Student: The target is chorismate mutase from Actinoplanes: MSAETTTKMDQNTGAAEPLAAEEIRAIRERIDEIDQQIIDLWQERARLSQTVGKTRMASGGTRLVLSREREIVERFREALGPDGAQVALMILRAGRGPL

The starting minibinder is: SEQLEEIIRELTRAMRRLISKVRSGEITPSEAIDEFFDALEEAAEKAEDDPEIEELLSLFLDLFSIALDEASQ

Predicted complex (target, then binder):
Amino acid sequence: MSAETTTKMDQNTGAAEPLAAEEIRAIRERIDEIDQQIIDLWQERARLSQTVGKTRMASGGTRLVLSREREIVERFREALGPDGAQVALMILRAGRGPL
Amino acid sequence: SEQLEEIIRELTRAMRRLISKVRSGEITPSEAIDEFFDALEEAAEKAEDDPEIEELLSLFLDLFSIALDEASQ
């Protein structure tokens, strides 16, 4: 076996400890993948929202714009709990671009 | 314009009041967000769909969000 596999066969320490460590590493890897997916989706949403905002700059401001942002905040709060409202504000802020 | 200045003063006052209440624990960040949307919608009704006012309201929402983040740490 190569050097990278010799620790997987440690019969003295018991298979459960190596399997638990392996399981924890696998879970962490999945979490890292999910974090990257969240980052990618956040950036894509921000780009799309900024495109919509540029198009709307030539049209008048409407009460409908505020209603949509409030709806998004309410949707995030409902799905994620009270902290979701603040998360939604951060996402909406990213969608408007820098101040 | 006088209307623009009045809206700025009203929203600034509302934002400061709500942030102070969050810092003291009187209301939660979630509650403050709802109250600030109420203030924004009231200002929008006064201004009738003026695009300059809509941009101002969006900027105020961003400023509020930043201040709320700081108050919530």

Tutor: All the structures and outcomes here are computed, not measured, with each mutation judged by how a model rates the predicted interface.

Student: The first round is S65D. The binder's Ser65, in helix 3, lies against the target's Leu89 and Arg93 and hydrogen bonds to that arginine. What happens?

Tutor: The modelled interface deteriorates. Asp65 forms a salt bridge with Arg93, but the binder's Asp69 loses its hydrogen bond to the target's Gln86, and its Leu61 leaves Leu89. Another acid between the binder's Asp62 and Asp69 may crowd too much negative charge together. We keep the starting design as the baseline.

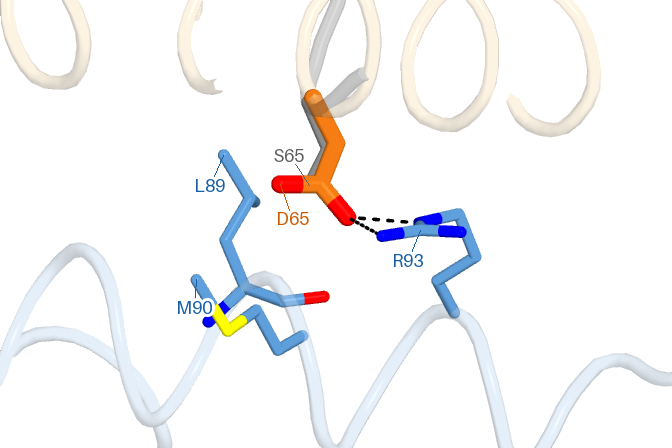
S65D beside the target's Leu89, Met90 and Arg93, with the old side chain in gray, the new one in orange and target residues in blue. Each close-up shows one of several predicted models, with close polar atoms joined by dashes; the text goes by what most predictions agree on, which may be fewer bonds.

Student: What about F37Y with P51A? The binder's Phe37, in helix 2, nestles among the target's Glu69, Arg70, Val73 and Leu89, while Pro51 has no lasting target contact.

Tutor: Predicted affinity holds level, so neither is kept. Tyr37 retains those neighbors, reaches Leu66 and hydrogen bonds to Glu69, while Ala51 stays clear. The binder's Leu61 loses Leu89, perhaps offsetting the gain.

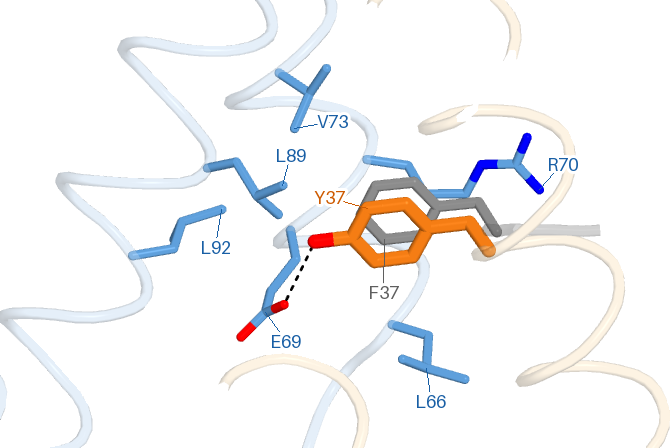
F37Y among the target's Leu66, Glu69, Arg70, Val73 and Leu89.

Student: And D49H with E54T? The binder's Asp49 sits in a loop without a regular target partner, and Glu54, in helix 3, just grazes the target's Thr62.

Tutor: By the model, this design is about as likely to bind, and the baseline stands. His49 finds no partner either. Thr54 settles against Thr62, and the binder's Glu55 hydrogen bonds to the backbone of the target's Arg63, apparently to little effect.

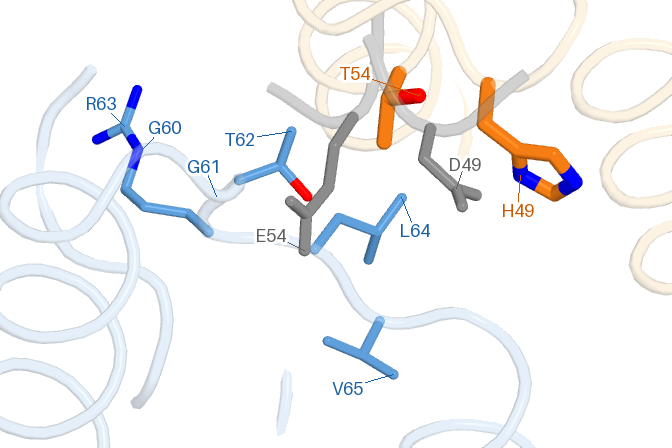
E54T and D49H, with the target's Thr62, Arg63 and Leu64.

Student: Next is S72T. Ser72, near the binder's C-terminus, hydrogen bonds to the target's Gln86.

Tutor: The modelled interface is no better or worse, so serine stays. Threonine makes the same bond with its own hydroxyl, and its extra methyl seems to add nothing.

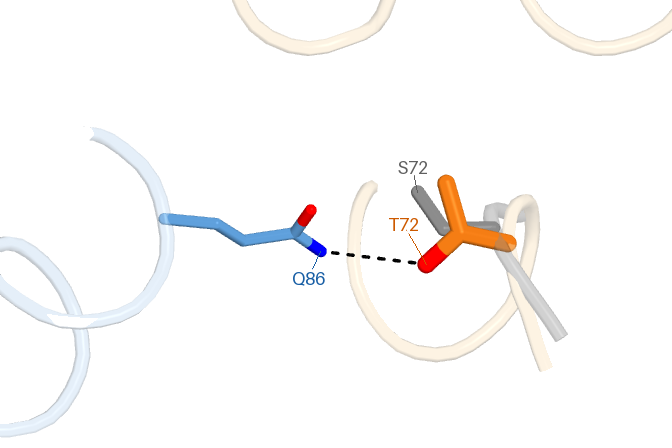
S72T next to the target's Gln86.

Student: How does M15L fare? Met15 is in the binder's helix 1 and makes no persistent contact with the target.

Tutor: Predicted affinity is unmoved, and the mutation is dropped. Leu15 also stays off the interface, where exchanging hydrophobic side chains probably matters little.

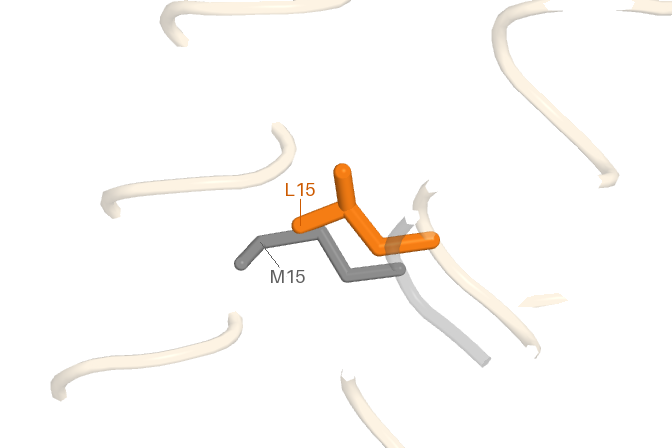
M15L, with no target residue close enough to be drawn.

Student: Now E54Q, at the binder glutamate that brushes the target's Thr62.

Tutor: The model rates binding about equally likely, so Glu54 remains. Gln54 rests more fully against Thr62, while the binder's Ser65 loses its packing with Arg93. Removing the charge at the same side-chain length seems insufficient.

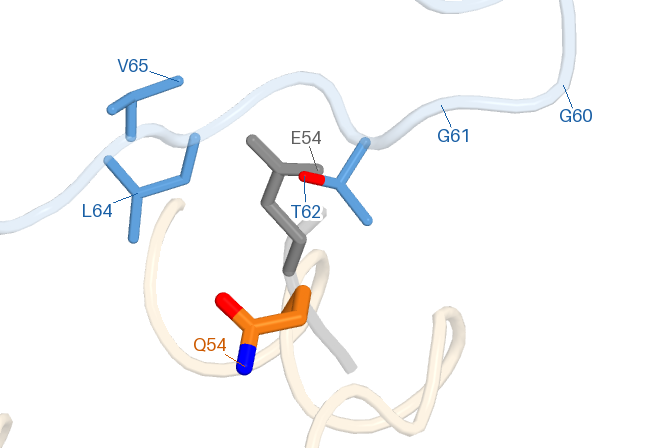
E54Q near the target's Thr62, Leu64 and Val65.

Student: The next round pairs E41V with D69E. The binder's Glu41 lies along the target's Leu66 and Arg70, forming a salt bridge with the latter. Its Asp69 hydrogen bonds to Gln86 and pairs with Arg93.

Tutor: Predicted affinity stays about where it is, and neither is adopted. Val41 gives up the salt bridge and only skims its neighbors. Glu69 on the binder keeps Arg93 and trades Gln86 for Met90. The binder's Glu48 gains a salt bridge to Arg63, while its Phe37 and Ser65 lose some packing. Gains and losses may cancel.

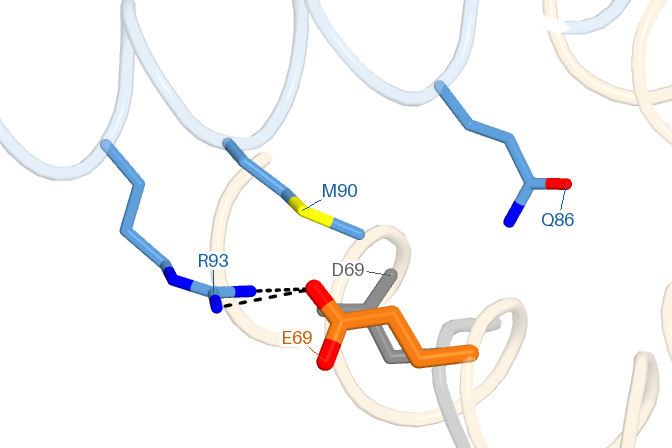
D69E beside the target's Gln86, Met90 and Arg93.

Student: What about F37Y with D69P? That changes the binder's ring beside the target's Val73 and the aspartate linking Gln86 and Arg93.

Tutor: Overall, the modelled interface holds steady, and the baseline carries on. Tyr37 again reaches Leu66 and bonds to the target's Glu69, but leaves Leu89. Pro69 loses the salt bridge, with a backbone hydrogen bond now linking it to Gln86. The binder's Leu61 shifts from Leu89 to Leu64, and its Asp62 and Ser65 lose some packing. The bridge from position 69 may be dispensable, though the tyrosine could mask a cost.

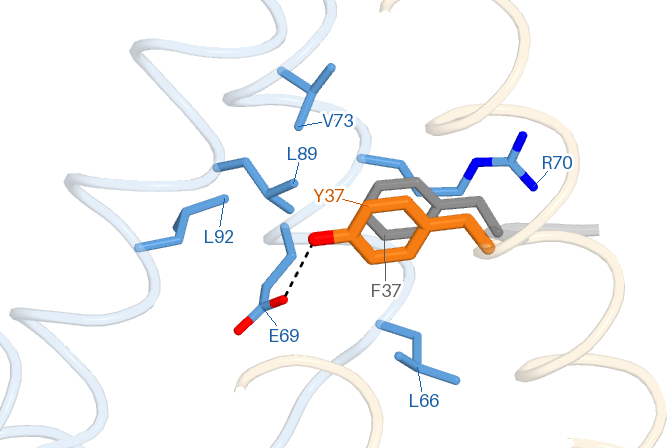
F37Y with the target's Leu66, Glu69, Arg70, Val73 and Leu89 around it.

Student: Then E54N, again replacing the binder's glutamate and its glancing contact with the target's Thr62?

Tutor: Predicted affinity rises, and this becomes the baseline. Asn54 fits against Thr62 and Leu64 and hydrogen bonds to the backbone of Arg63 and Leu64. The binder's Glu55 gains packing with Arg63 and its Asp69 with Met90, though its Leu61 and Asp62 lose packing with Leu89 and Arg96. Loops often leave backbone groups free, and asparagine's short amide can both donate and accept hydrogen bonds. It probably has the reach and geometry that glutamine and threonine lack here.

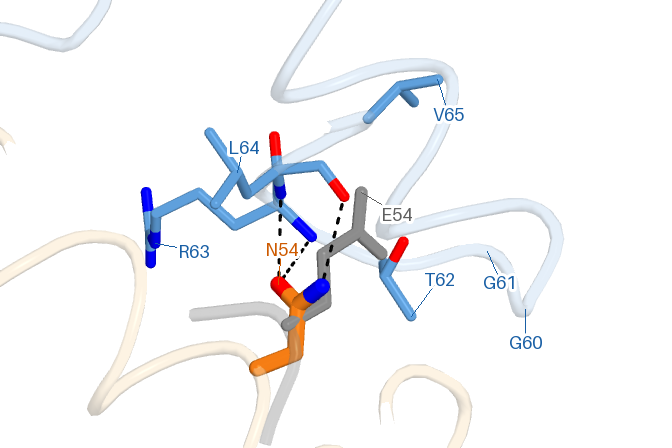
E54N alongside the target's Thr62, Arg63 and Leu64.

Student: How about N54K, replacing the binder asparagine that bonds to the backbone of the target's Arg63 and Leu64?

Tutor: The design is less likely to bind, by the model, so Asn54 stays. Lys54 touches only Thr62, and the backbone bonds vanish. The binder's Asp34, Glu55 and Asp69 also lose contacts with Arg70, Arg63 and Met90, respectively. A long, flexible amine seems a poor substitute for the amide.

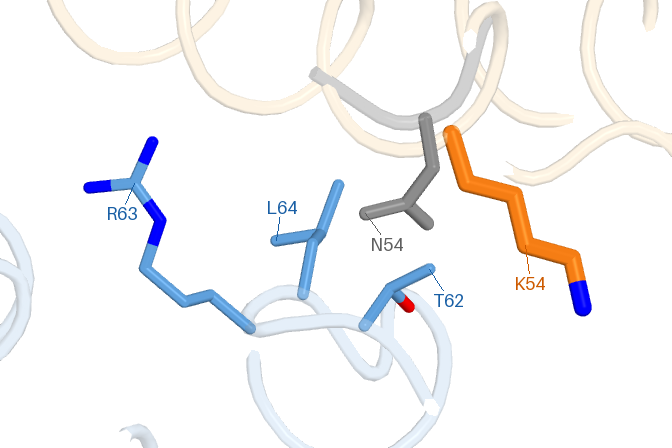
N54K with the target's Thr62, Arg63 and Leu64.

Student: Next comes L57H. The binder's Leu57, about a helical turn past Asn54, only brushes the target's Leu64.

Tutor: The modelled interface worsens, and we keep leucine. His57 skims Thr62 and Leu66, while the binder's Asn54 loses its backbone bonds and its packing with Leu64. The ring may disturb how the loop sits against its neighbor.

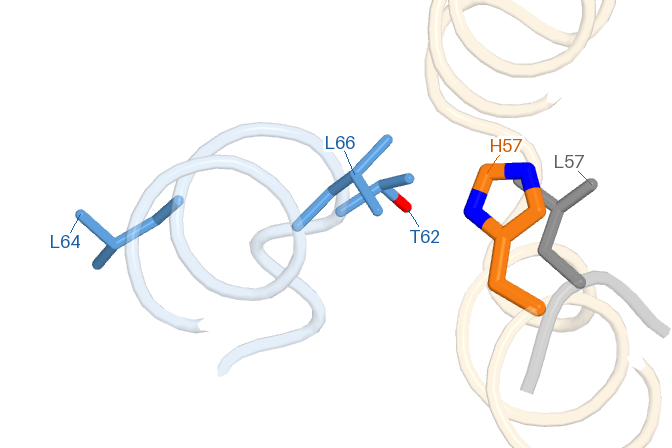
L57H near the target's Thr62, Leu64 and Leu66.

Student: And L57Y, replacing that same binder leucine at the edge of the target's Leu64?

Tutor: Predicted affinity falls, leaving the baseline as it is. Tyr57 gets no firmer hold on Leu64. The binder's Asn54 loses its bond to the Arg63 backbone, and its Glu55 and Ser58 lose packing with the loop. Both rings suggest that Leu57 matters by letting nearby residues reach the target.

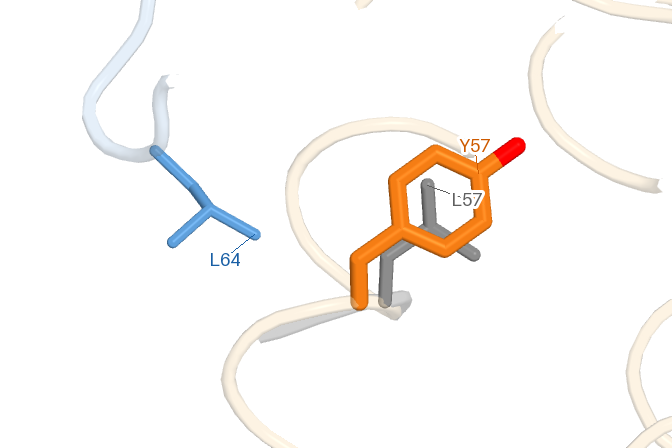
L57Y beside the target's Leu64.

Student: What of E55D with D69N? The binder's Glu55 lies against the target's Arg63 and forms a salt bridge with it. Its Asp69 bonds to Gln86, touches Met90 and pairs with Arg93.

Tutor: The modelled interface improves, and both mutations enter the baseline. Asp55 keeps the salt bridge with less packing. Asn69 retains Gln86 and Met90 but gives up Arg93, and the binder's Ser65 loses packing with that arginine. The contacts don't explain the gain. A shorter acid might move less, or a neutral amide might ease repulsion along helix 3, but neither mutation is tested alone.

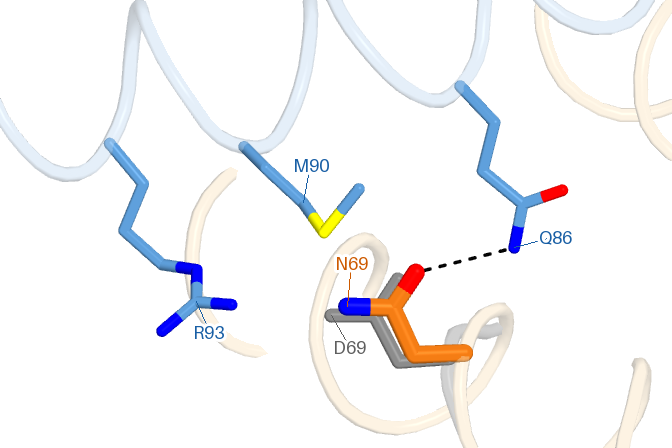
D69N next to the target's Gln86, Met90 and Arg93.

Student: Now L59Y. The binder's Leu59 rests against Leu99 at the target's C-terminus.

Tutor: There is no real change in predicted affinity, so Leu59 stays. Tyr59 meets the same residue, suggesting that this spot accepts a larger side chain without rewarding it.

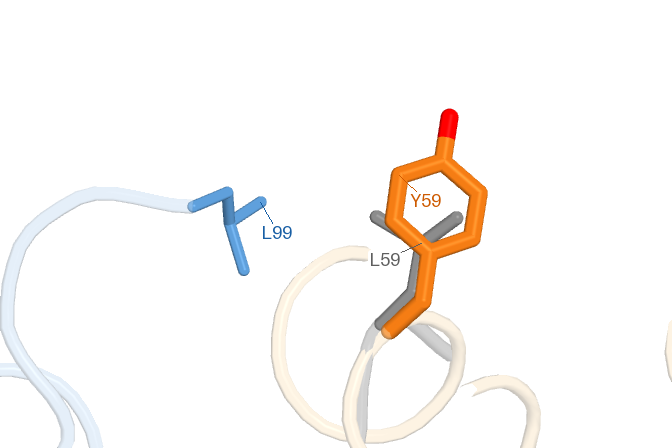
L59Y by the target's Leu99.

Student: What happens with E42A and S65D together? The binder's Glu42 has no regular target contact, and Ser65 touches the target's Leu89 and hydrogen bonds to Arg93.

Tutor: Binding is about as likely as before, by the model, and neither is kept. Ala42 stays out of contact. Asp65 lies against Leu89, Met90 and Arg93, forming a salt bridge with the arginine. The first round's penalty may be absent because the binder's position 69 is now neutral, although E42A and the other baseline changes could contribute.

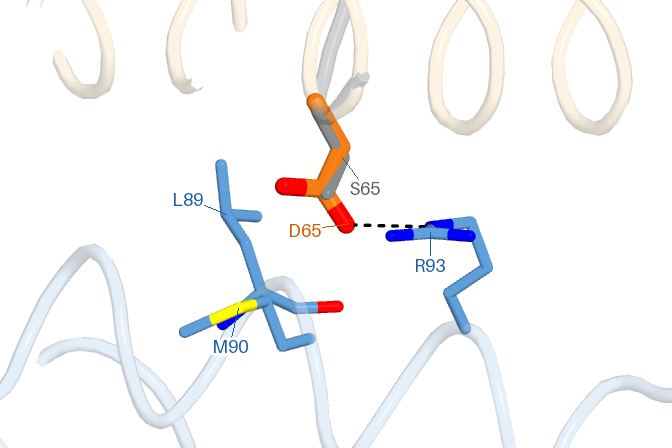
S65D among the target's Leu89, Met90 and Arg93.

Student: And S72T on this baseline, where the binder's serine still bonds to the target's Gln86?

Tutor: The modelled interface comes out much the same, so Ser72 remains. Thr72 preserves the bond, and the binder's Leu61 picks up the target's Glu69. Either hydroxyl seems to serve.

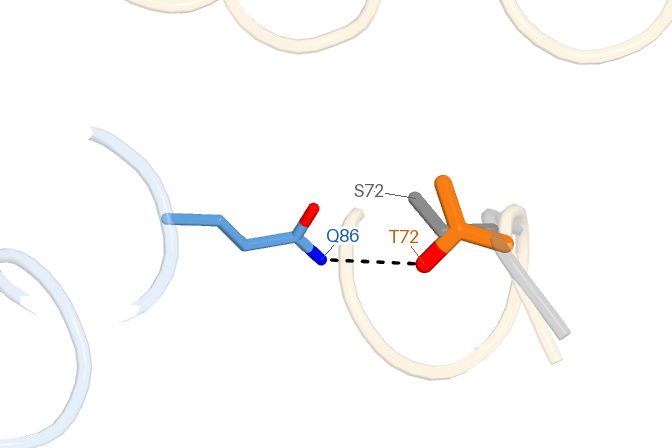
S72T with the target's Gln86.

Student: What about I7V? The binder's Ile7, in helix 1, has no consistent partner on the target.

Tutor: Predicted affinity neither rises nor falls, and Ile7 is retained. Val7 has no partner either, so losing a methyl here probably leaves the binding face undisturbed.

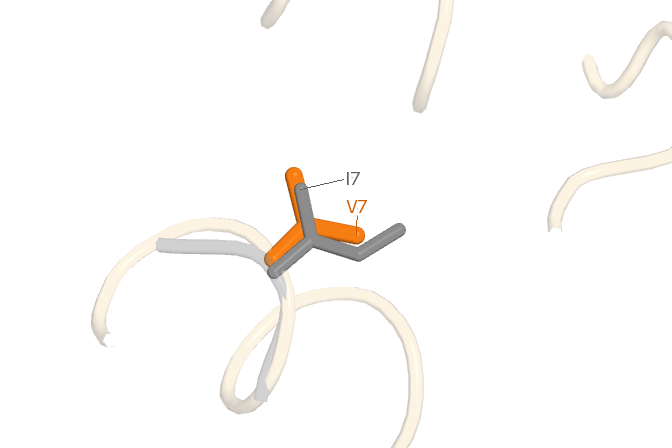
I7V, with no target residue near enough to appear.

Student: Which design is best overall?

Tutor: The one carrying E54N, E55D and D69N. The model is confident in its interface and rates it far more likely to bind than the starting design: SEQLEEIIRELTRAMRRLISKVRSGEITPSEAIDEFFDALEEAAEKAEDDPEINDLLSLFLDLFSIALNEASQ

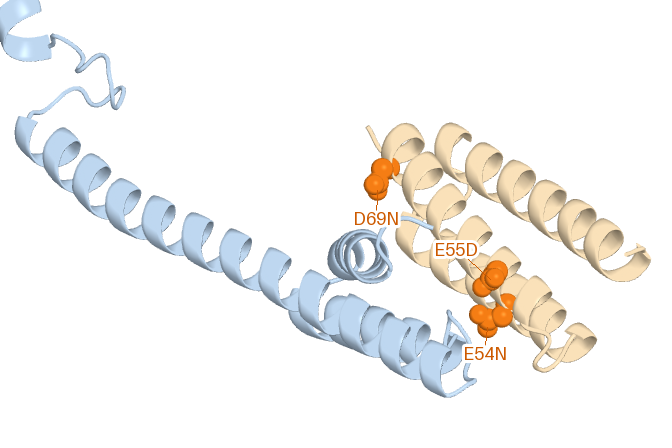
The whole final complex, with the target in pale blue, the binder in pale orange and side chains that differ from the start as orange spheres.

Student: So what does this target want from a binder?

Tutor: The predictions favor a hydrophobic center bordered by acids and small polar groups. The binder's Ile33, Phe37, Leu40, Leu61 and Phe64 cover the patch around the target's Leu66, Val73, Ala85 and Leu89. The binder's Asp34 pairs with the target's Arg77, Asp38 and Glu41 with Arg70, Asp55 with Arg63, and Asp62 with Arg96. Most of these positions are never varied, so their roles are inferred from the modelled contacts.

The clearest preference is for asparagine at binder position 54, bonding to the backbone of the target's Arg63 and Leu64, with leucine nearby at 57. Aspartate at 55 and asparagine at 69 are favored as a pair. Serine suffices at 65 for the target's Arg93, as does serine or threonine at 72 for Gln86.

The predictions argue against lysine at 54, histidine or tyrosine at 57, and aspartate at 65 while 69 is also acidic. An extra salt bridge need not raise predicted affinity, especially when neighboring contacts are lost along the way.